Student: The target is ORF16 from Betabaculovirus: MDPRQQRPSLNKFNKLPLADQLTMINCMKSDMIKVTTRHERLARIEKHPEATQHKLRVLRETYLLALADMV

The starting minibinder is: LSEIIRLYRRAVRRVSSGSGDSLSRLLNIFLDFATDIIFEAKRRGASREYKERLRELFESYLDRLIEMIERGDPESAIRFLRRFLDELERQ

Tutor: Every structure and binding outcome here comes from computation, not experiment.

Student: The first variant changes the binder's I to T at position 38, E to Q at 52 and E to D at 67. I38 rests against target V71, while E52 and E67 graze target V71 and R57. Is predicted affinity enhanced?

Tutor: No, greatly diminished, so the starting design remains the parent. T38 shifts to target L67 and M70, Q52 makes no lasting contact, and D67 pairs with target R57. A smaller, polar residue may suit that hydrophobic patch poorly, but the mutations can't be separated.

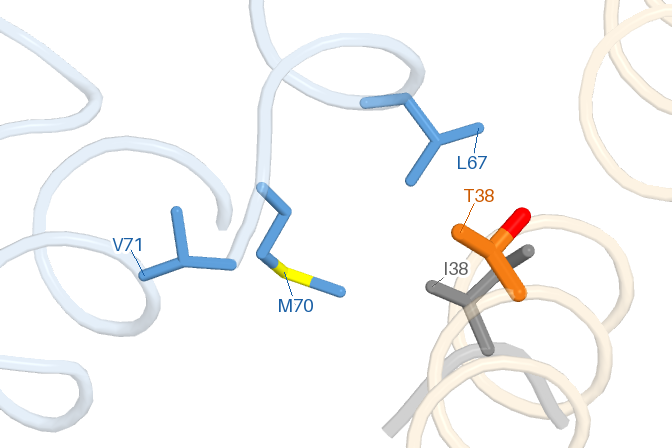
I to T at position 38 beside target L67, M70 and V71, with the old side chain gray, the new orange and the target's residues blue. Throughout, dashed lines are the polar contacts of just the one model drawn; only those that persist from model to model count as bonds in the text.

Student: Next are L to V at position 23, E to S at 52 and I to P at 66. L23 contacts target E40, and I66 lies against target L56, R57 and R60. Does modelled recognition improve?

Tutor: No, it worsens sharply, and no reliable complex emerges. Proline is one suspect, since it could disrupt the binder's third helix.

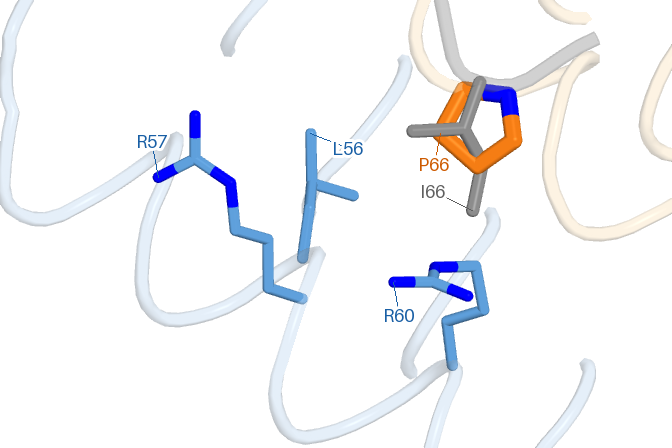
I to P at position 66, with target L56, R57 and R60.

Student: Suppose we had R to F at position 55, where arginine lies along target L67, A68 and V71. Would the predicted binder be poorer?

Tutor: Yes, much poorer. F55 keeps target L67 and A68 but trades V71 for L64, and binder K42 loses its hydrogen bond to target Q21. A rigid ring may fit less well than a flexible chain.

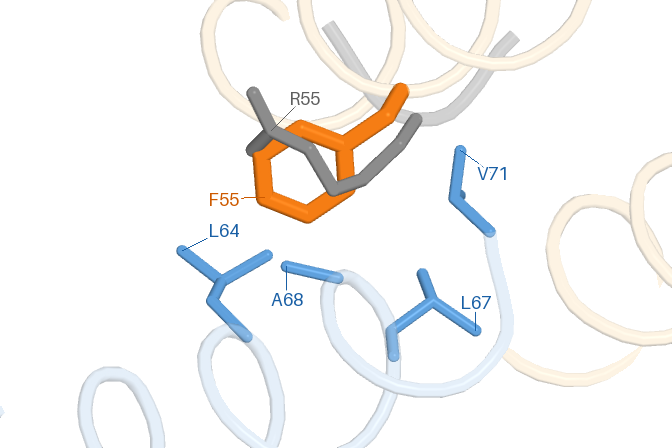
R to F at position 55, with target L64, L67, A68 and V71.

Student: Take L to Q at position 31, F to V at 39 and E to I at 59. L31 touches target K29, M32 and Y63; F39 covers target L18, Q21, L22, I25 and M70; E59 contacts target R60 and L64. Does computed affinity rise?

Tutor: No, it plunges, with no dependable binding arrangement. Two hydrophobic anchors and a salt bridge change together, and any could contribute.

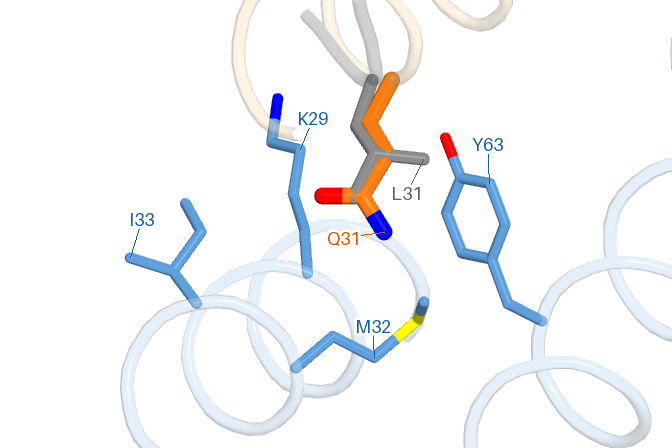
L to Q at position 31, with target K29, M32, I33 and Y63.

Student: Does E to K at position 59 alone improve predicted recognition? The glutamate forms that salt bridge, with target R60.

Tutor: No, recognition is far worse. K59 still touches target L64 but puts a positive charge beside R60, so repulsion is the likely cause.

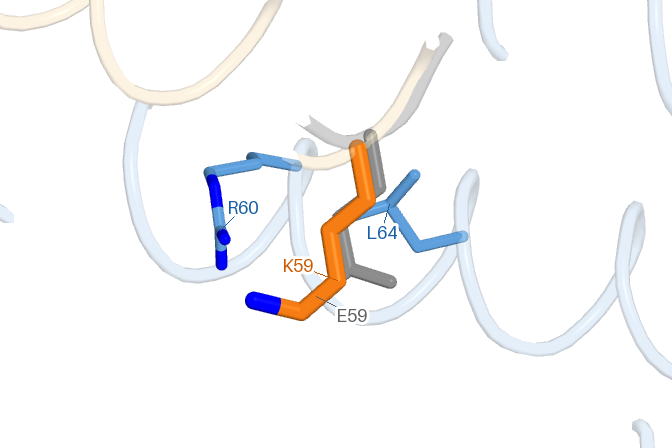
E to K at position 59, with target R60 and L64.

Student: Suppose we had L to M at position 27, where leucine nestles against target M32, I33 and T36. Would modelled binding suffer?

Tutor: Yes, badly. M27 retains only target M32. In these surroundings, branched leucine seems to fill the space better.

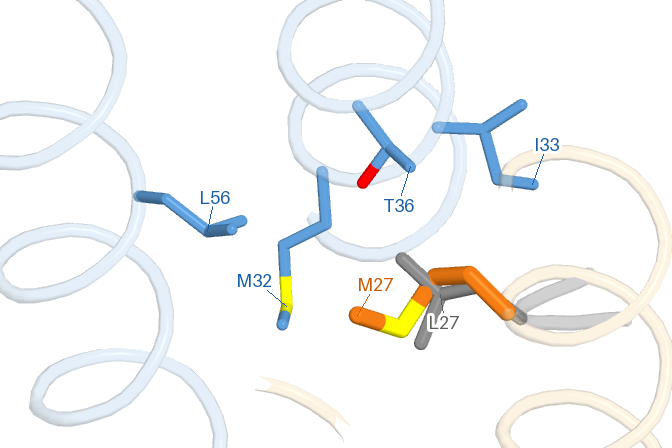
L to M at position 27, with target M32, I33, T36 and L56.

Student: Now E to Y at position 52, R to Q at 55 and L to F at 62. The first two sit near target V71, and L62 meets target Y63 and L64. Is expected affinity enhanced?

Tutor: No, severely diminished, and the binder can't be placed with confidence. Crowding at 62 or the lost arginine could be responsible.

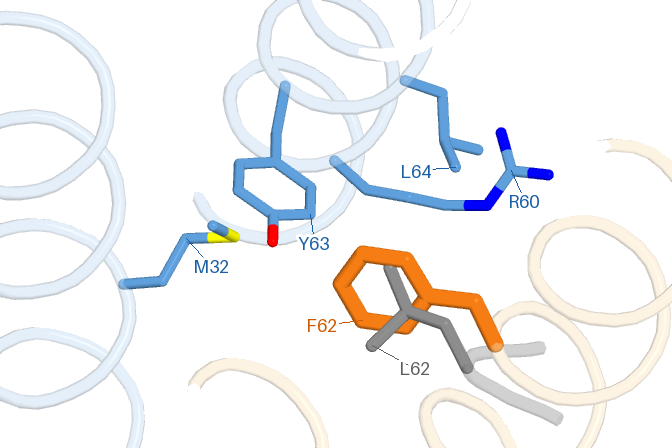
L to F at position 62, with target M32, R60, Y63 and L64.

Student: What about R to K at position 10, F to A at 39 and E to A at 59? R10 has no stable target contact, F39 covers the patch around target L22, and E59 pairs with target R60. Is predicted recognition better?

Tutor: No, far worse. K10 stays uninvolved, A59 keeps only target L64, and A39 loses hold of the patch. Alanine probably can't fill the ring's space, though this variant doesn't isolate that.

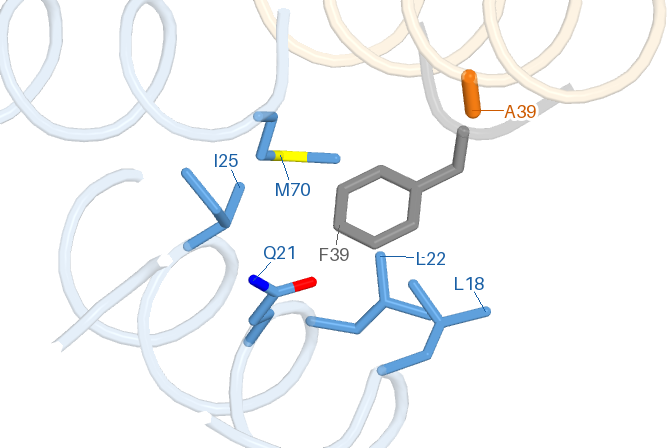
F to A at position 39, with target L18, Q21, L22, I25 and M70.

Student: Suppose we had T to D at position 35, R to K at 55 and E to K at 59. T35 brushes target L22, I25, K29 and Y63; the others adjoin target L67 and R60. Would the modelled binder be poorer?

Tutor: Yes, far poorer, with no trustworthy complex. K59 is already unfavorable alone, and D35 may add the cost of burying a charge.

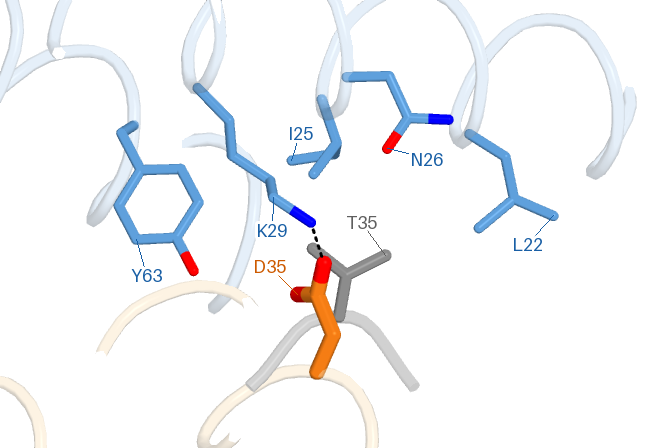
T to D at position 35, with target L22, I25, N26, K29 and Y63.

Student: Does R to I at position 55 enhance computed affinity? Arginine's neighbors, target L67, A68 and V71, are all hydrophobic.

Tutor: No, affinity falls steeply. I55 touches all three, so its own contacts don't explain the drop. Binder I38, F39 and K42 each lose a contact, perhaps reflecting a shifted fit.

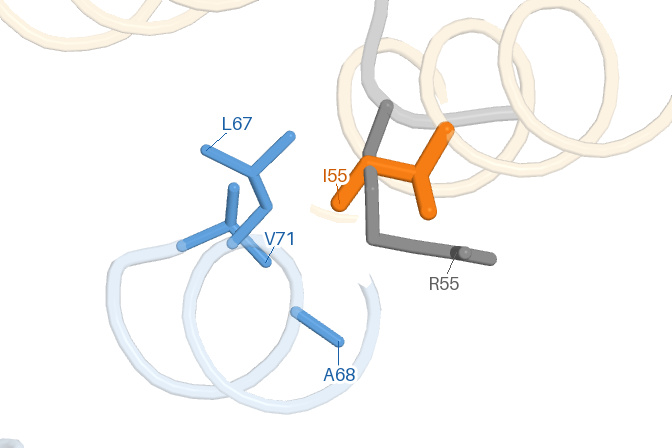
R to I at position 55, with target L67, A68 and V71.

Student: Then N to R at position 28, I to M at 38 and K to R at 51. N28 touches target I33, and the other two touch target V71. Does predicted recognition improve?

Tutor: No, it worsens greatly. Both arginines keep their partners, while M38 moves to target L67. Binder L27, F39 and K42 also shed contacts, so the longer side chains may disturb the fit.

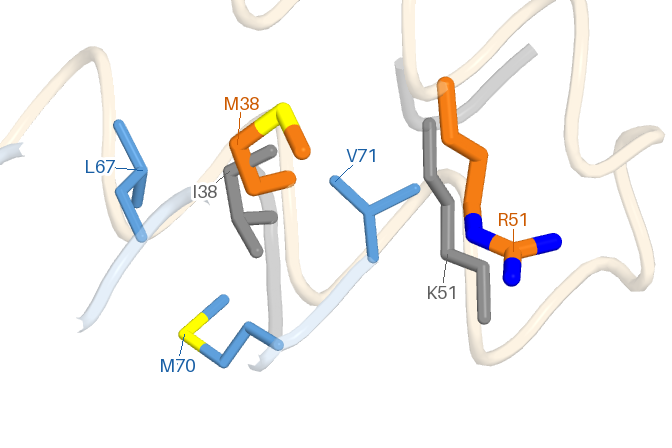
I to M at position 38 and K to R at 51, with target L67, M70 and V71.

Student: Suppose we had S to W at position 22, whose backbone hydrogen-bonds to target E40. Would expected binding be poorer?

Tutor: Yes, much poorer, and no convincing complex forms. Serine often caps the start of a helix, and bulky tryptophan may spoil that geometry or obstruct the target's approach.

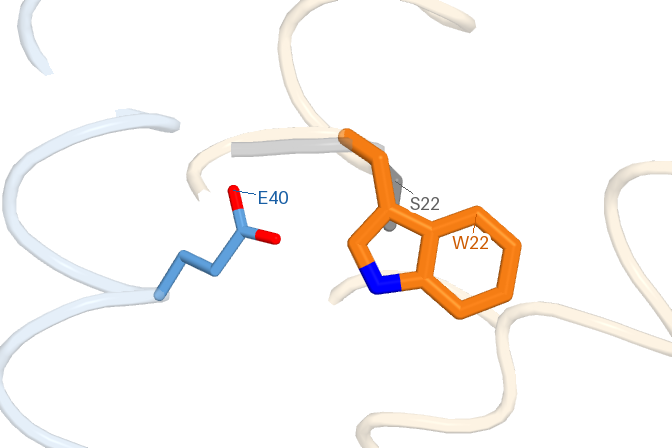
S to W at position 22, with target E40.

Student: Does D to Y at position 63 enhance predicted affinity? The aspartate makes a salt bridge with target R60.

Tutor: Yes, enhanced, and this becomes the parent. Binder Y63 lies against target R60 and L64 and hydrogen-bonds to target E61. Binder E59 also loses its bridge to R60, so the ring's broader contact apparently outweighs both charge pairs.

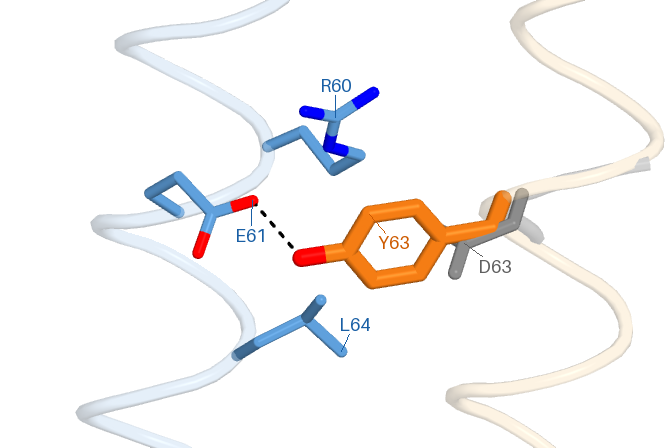
D to Y at position 63, with target R60, E61 and L64.

Student: On that parent, consider K to R at position 42, R to K at 55 and I to K at 69. K42 hydrogen-bonds to target Q21 and the M70 backbone, R55 adjoins target L67, and I69 touches target T36. Is modelled recognition improved?

Tutor: No, it is far worse, without a credible placement. Lysine replaces a hydrophobic contact at 69, but the seemingly mild swaps could matter too.

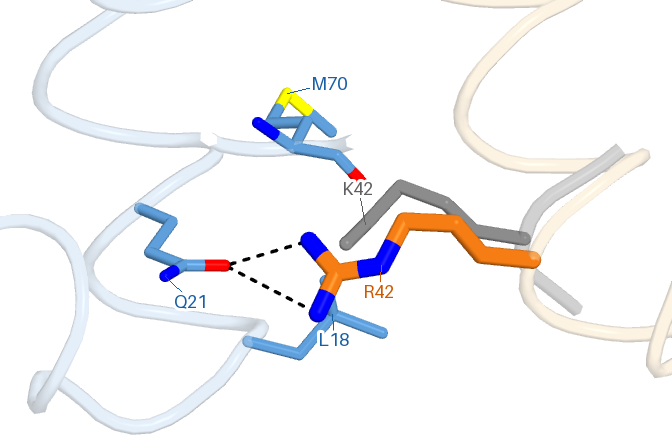
K to R at position 42, with target L18, Q21 and M70.

Student: Suppose we had D to N at position 21, L to A at 23 and L to I at 31. D21 grazes target E40, L23 leans on it, and L31 meets target K29, M32 and Y63. Would predicted binding suffer?

Tutor: Yes, severely, and the complex is too uncertain to read. Both leucines' shapes may matter, though neither is changed alone.

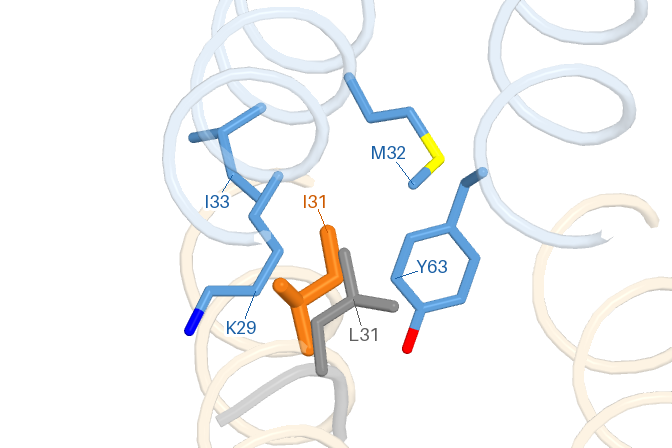
L to I at position 31, overlaid on the parent's pose, with target K29, M32, I33 and Y63.

Student: Next come L to S at position 1, S to A at 24 and L to M at 27. L1 has no lasting target contact, S24 touches target T36 and T37 and hydrogen-bonds to E40, and L27 meets target M32 and I33. Is computed affinity enhanced?

Tutor: Yes, enhanced, and all three carry forward. S1 stays uninvolved, A24 keeps target T37 and its backbone bond to E40, and M27 only skims target I33, T36 and L56. These contacts don't explain the gain. Alanine may steady the helix, and since M27 alone hurts the starting design, its effect may depend on context.

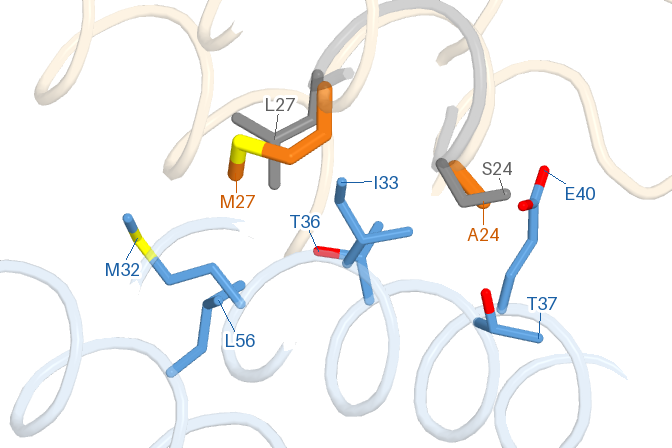
S to A at position 24 and L to M at 27, with target M32, I33, T36, T37, E40 and L56.

Student: Consider K to R at position 42, E to M at 52 and Y to F at 63. K42 hydrogen-bonds to target N14, Q21 and M70, E52 grazes target V71, and binder Y63 contacts target R60, E61 and L64. Does predicted recognition improve?

Tutor: No, it worsens. R42 keeps only target Q21, F63 keeps only target R60, and M52 remains marginal. Lost hydrogen bonds at either 42 or 63 could explain it.

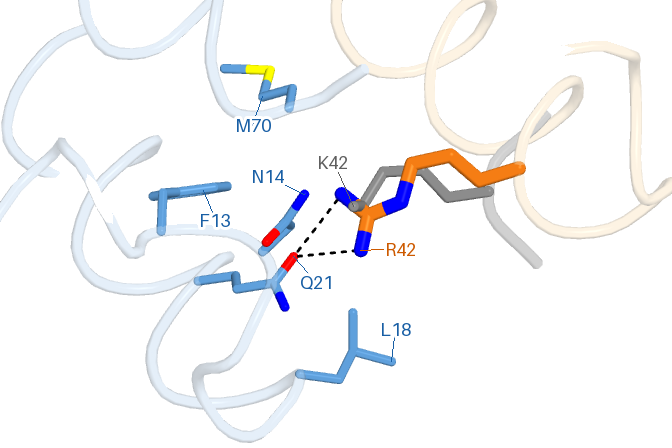
K to R at position 42, with target F13, N14, L18, Q21 and M70.

Student: Suppose we had I to N at position 66, where isoleucine sits against target L56 and R60. Would the modelled binder be poorer?

Tutor: Yes, far poorer. N66 retains only target L56, and its polar amide probably suits that hydrophobic spot badly.

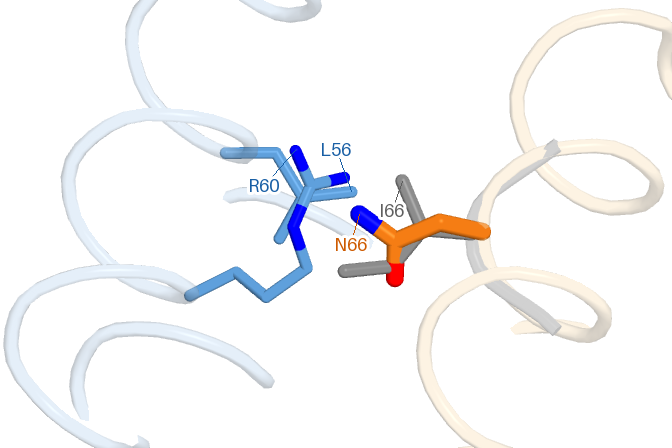
I to N at position 66, with target L56 and R60.

Student: Which design is best overall, and what does this target want?

Tutor: The best carries S1, A24, M27 and Y63. It is predicted to bind far better than the start, with a confidently modelled interface: SSEIIRLYRRAVRRVSSGSGDSLARLMNIFLDFATDIIFEAKRRGASREYKERLRELFESYLYRLIEMIERGDPESAIRFLRRFLDELERQ

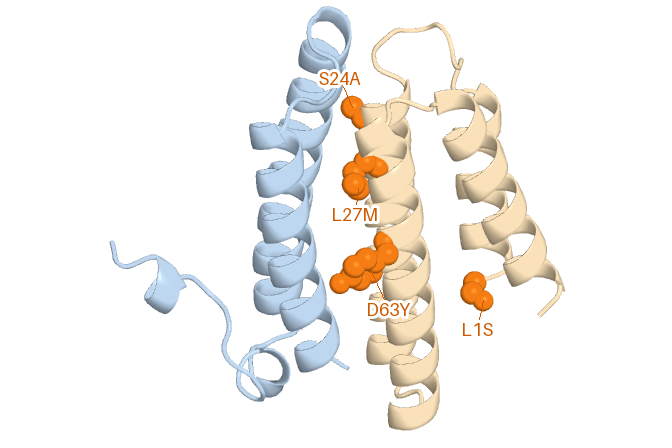
The final complex, with the target pale blue, the binder pale orange and side chains differing from the start as orange spheres.

Tutor: The predictions favor hydrophobic binder residues along the second and third helices: L31 against target M32 and Y63, I38 against V71, F39 against L18, L22 and M70, L62 against L64, and I66 against L56. Only I66 among these is changed alone.

They also favor tyrosine at binder position 63, offering a ring to target R60 and a hydroxyl to E61, and arginine over phenylalanine or isoleucine at 55. Small residues at 22 and 24 suit the backbone bonds to target E40. The best design keeps binder K42's hydrogen bonds, plus salt bridges from binder D32 and E70 to target K29 and R57.

The predictions argue against positive charge at binder position 59, bulk at 22, a polar residue at 66, and methionine at 27 as a lone change to the starting design.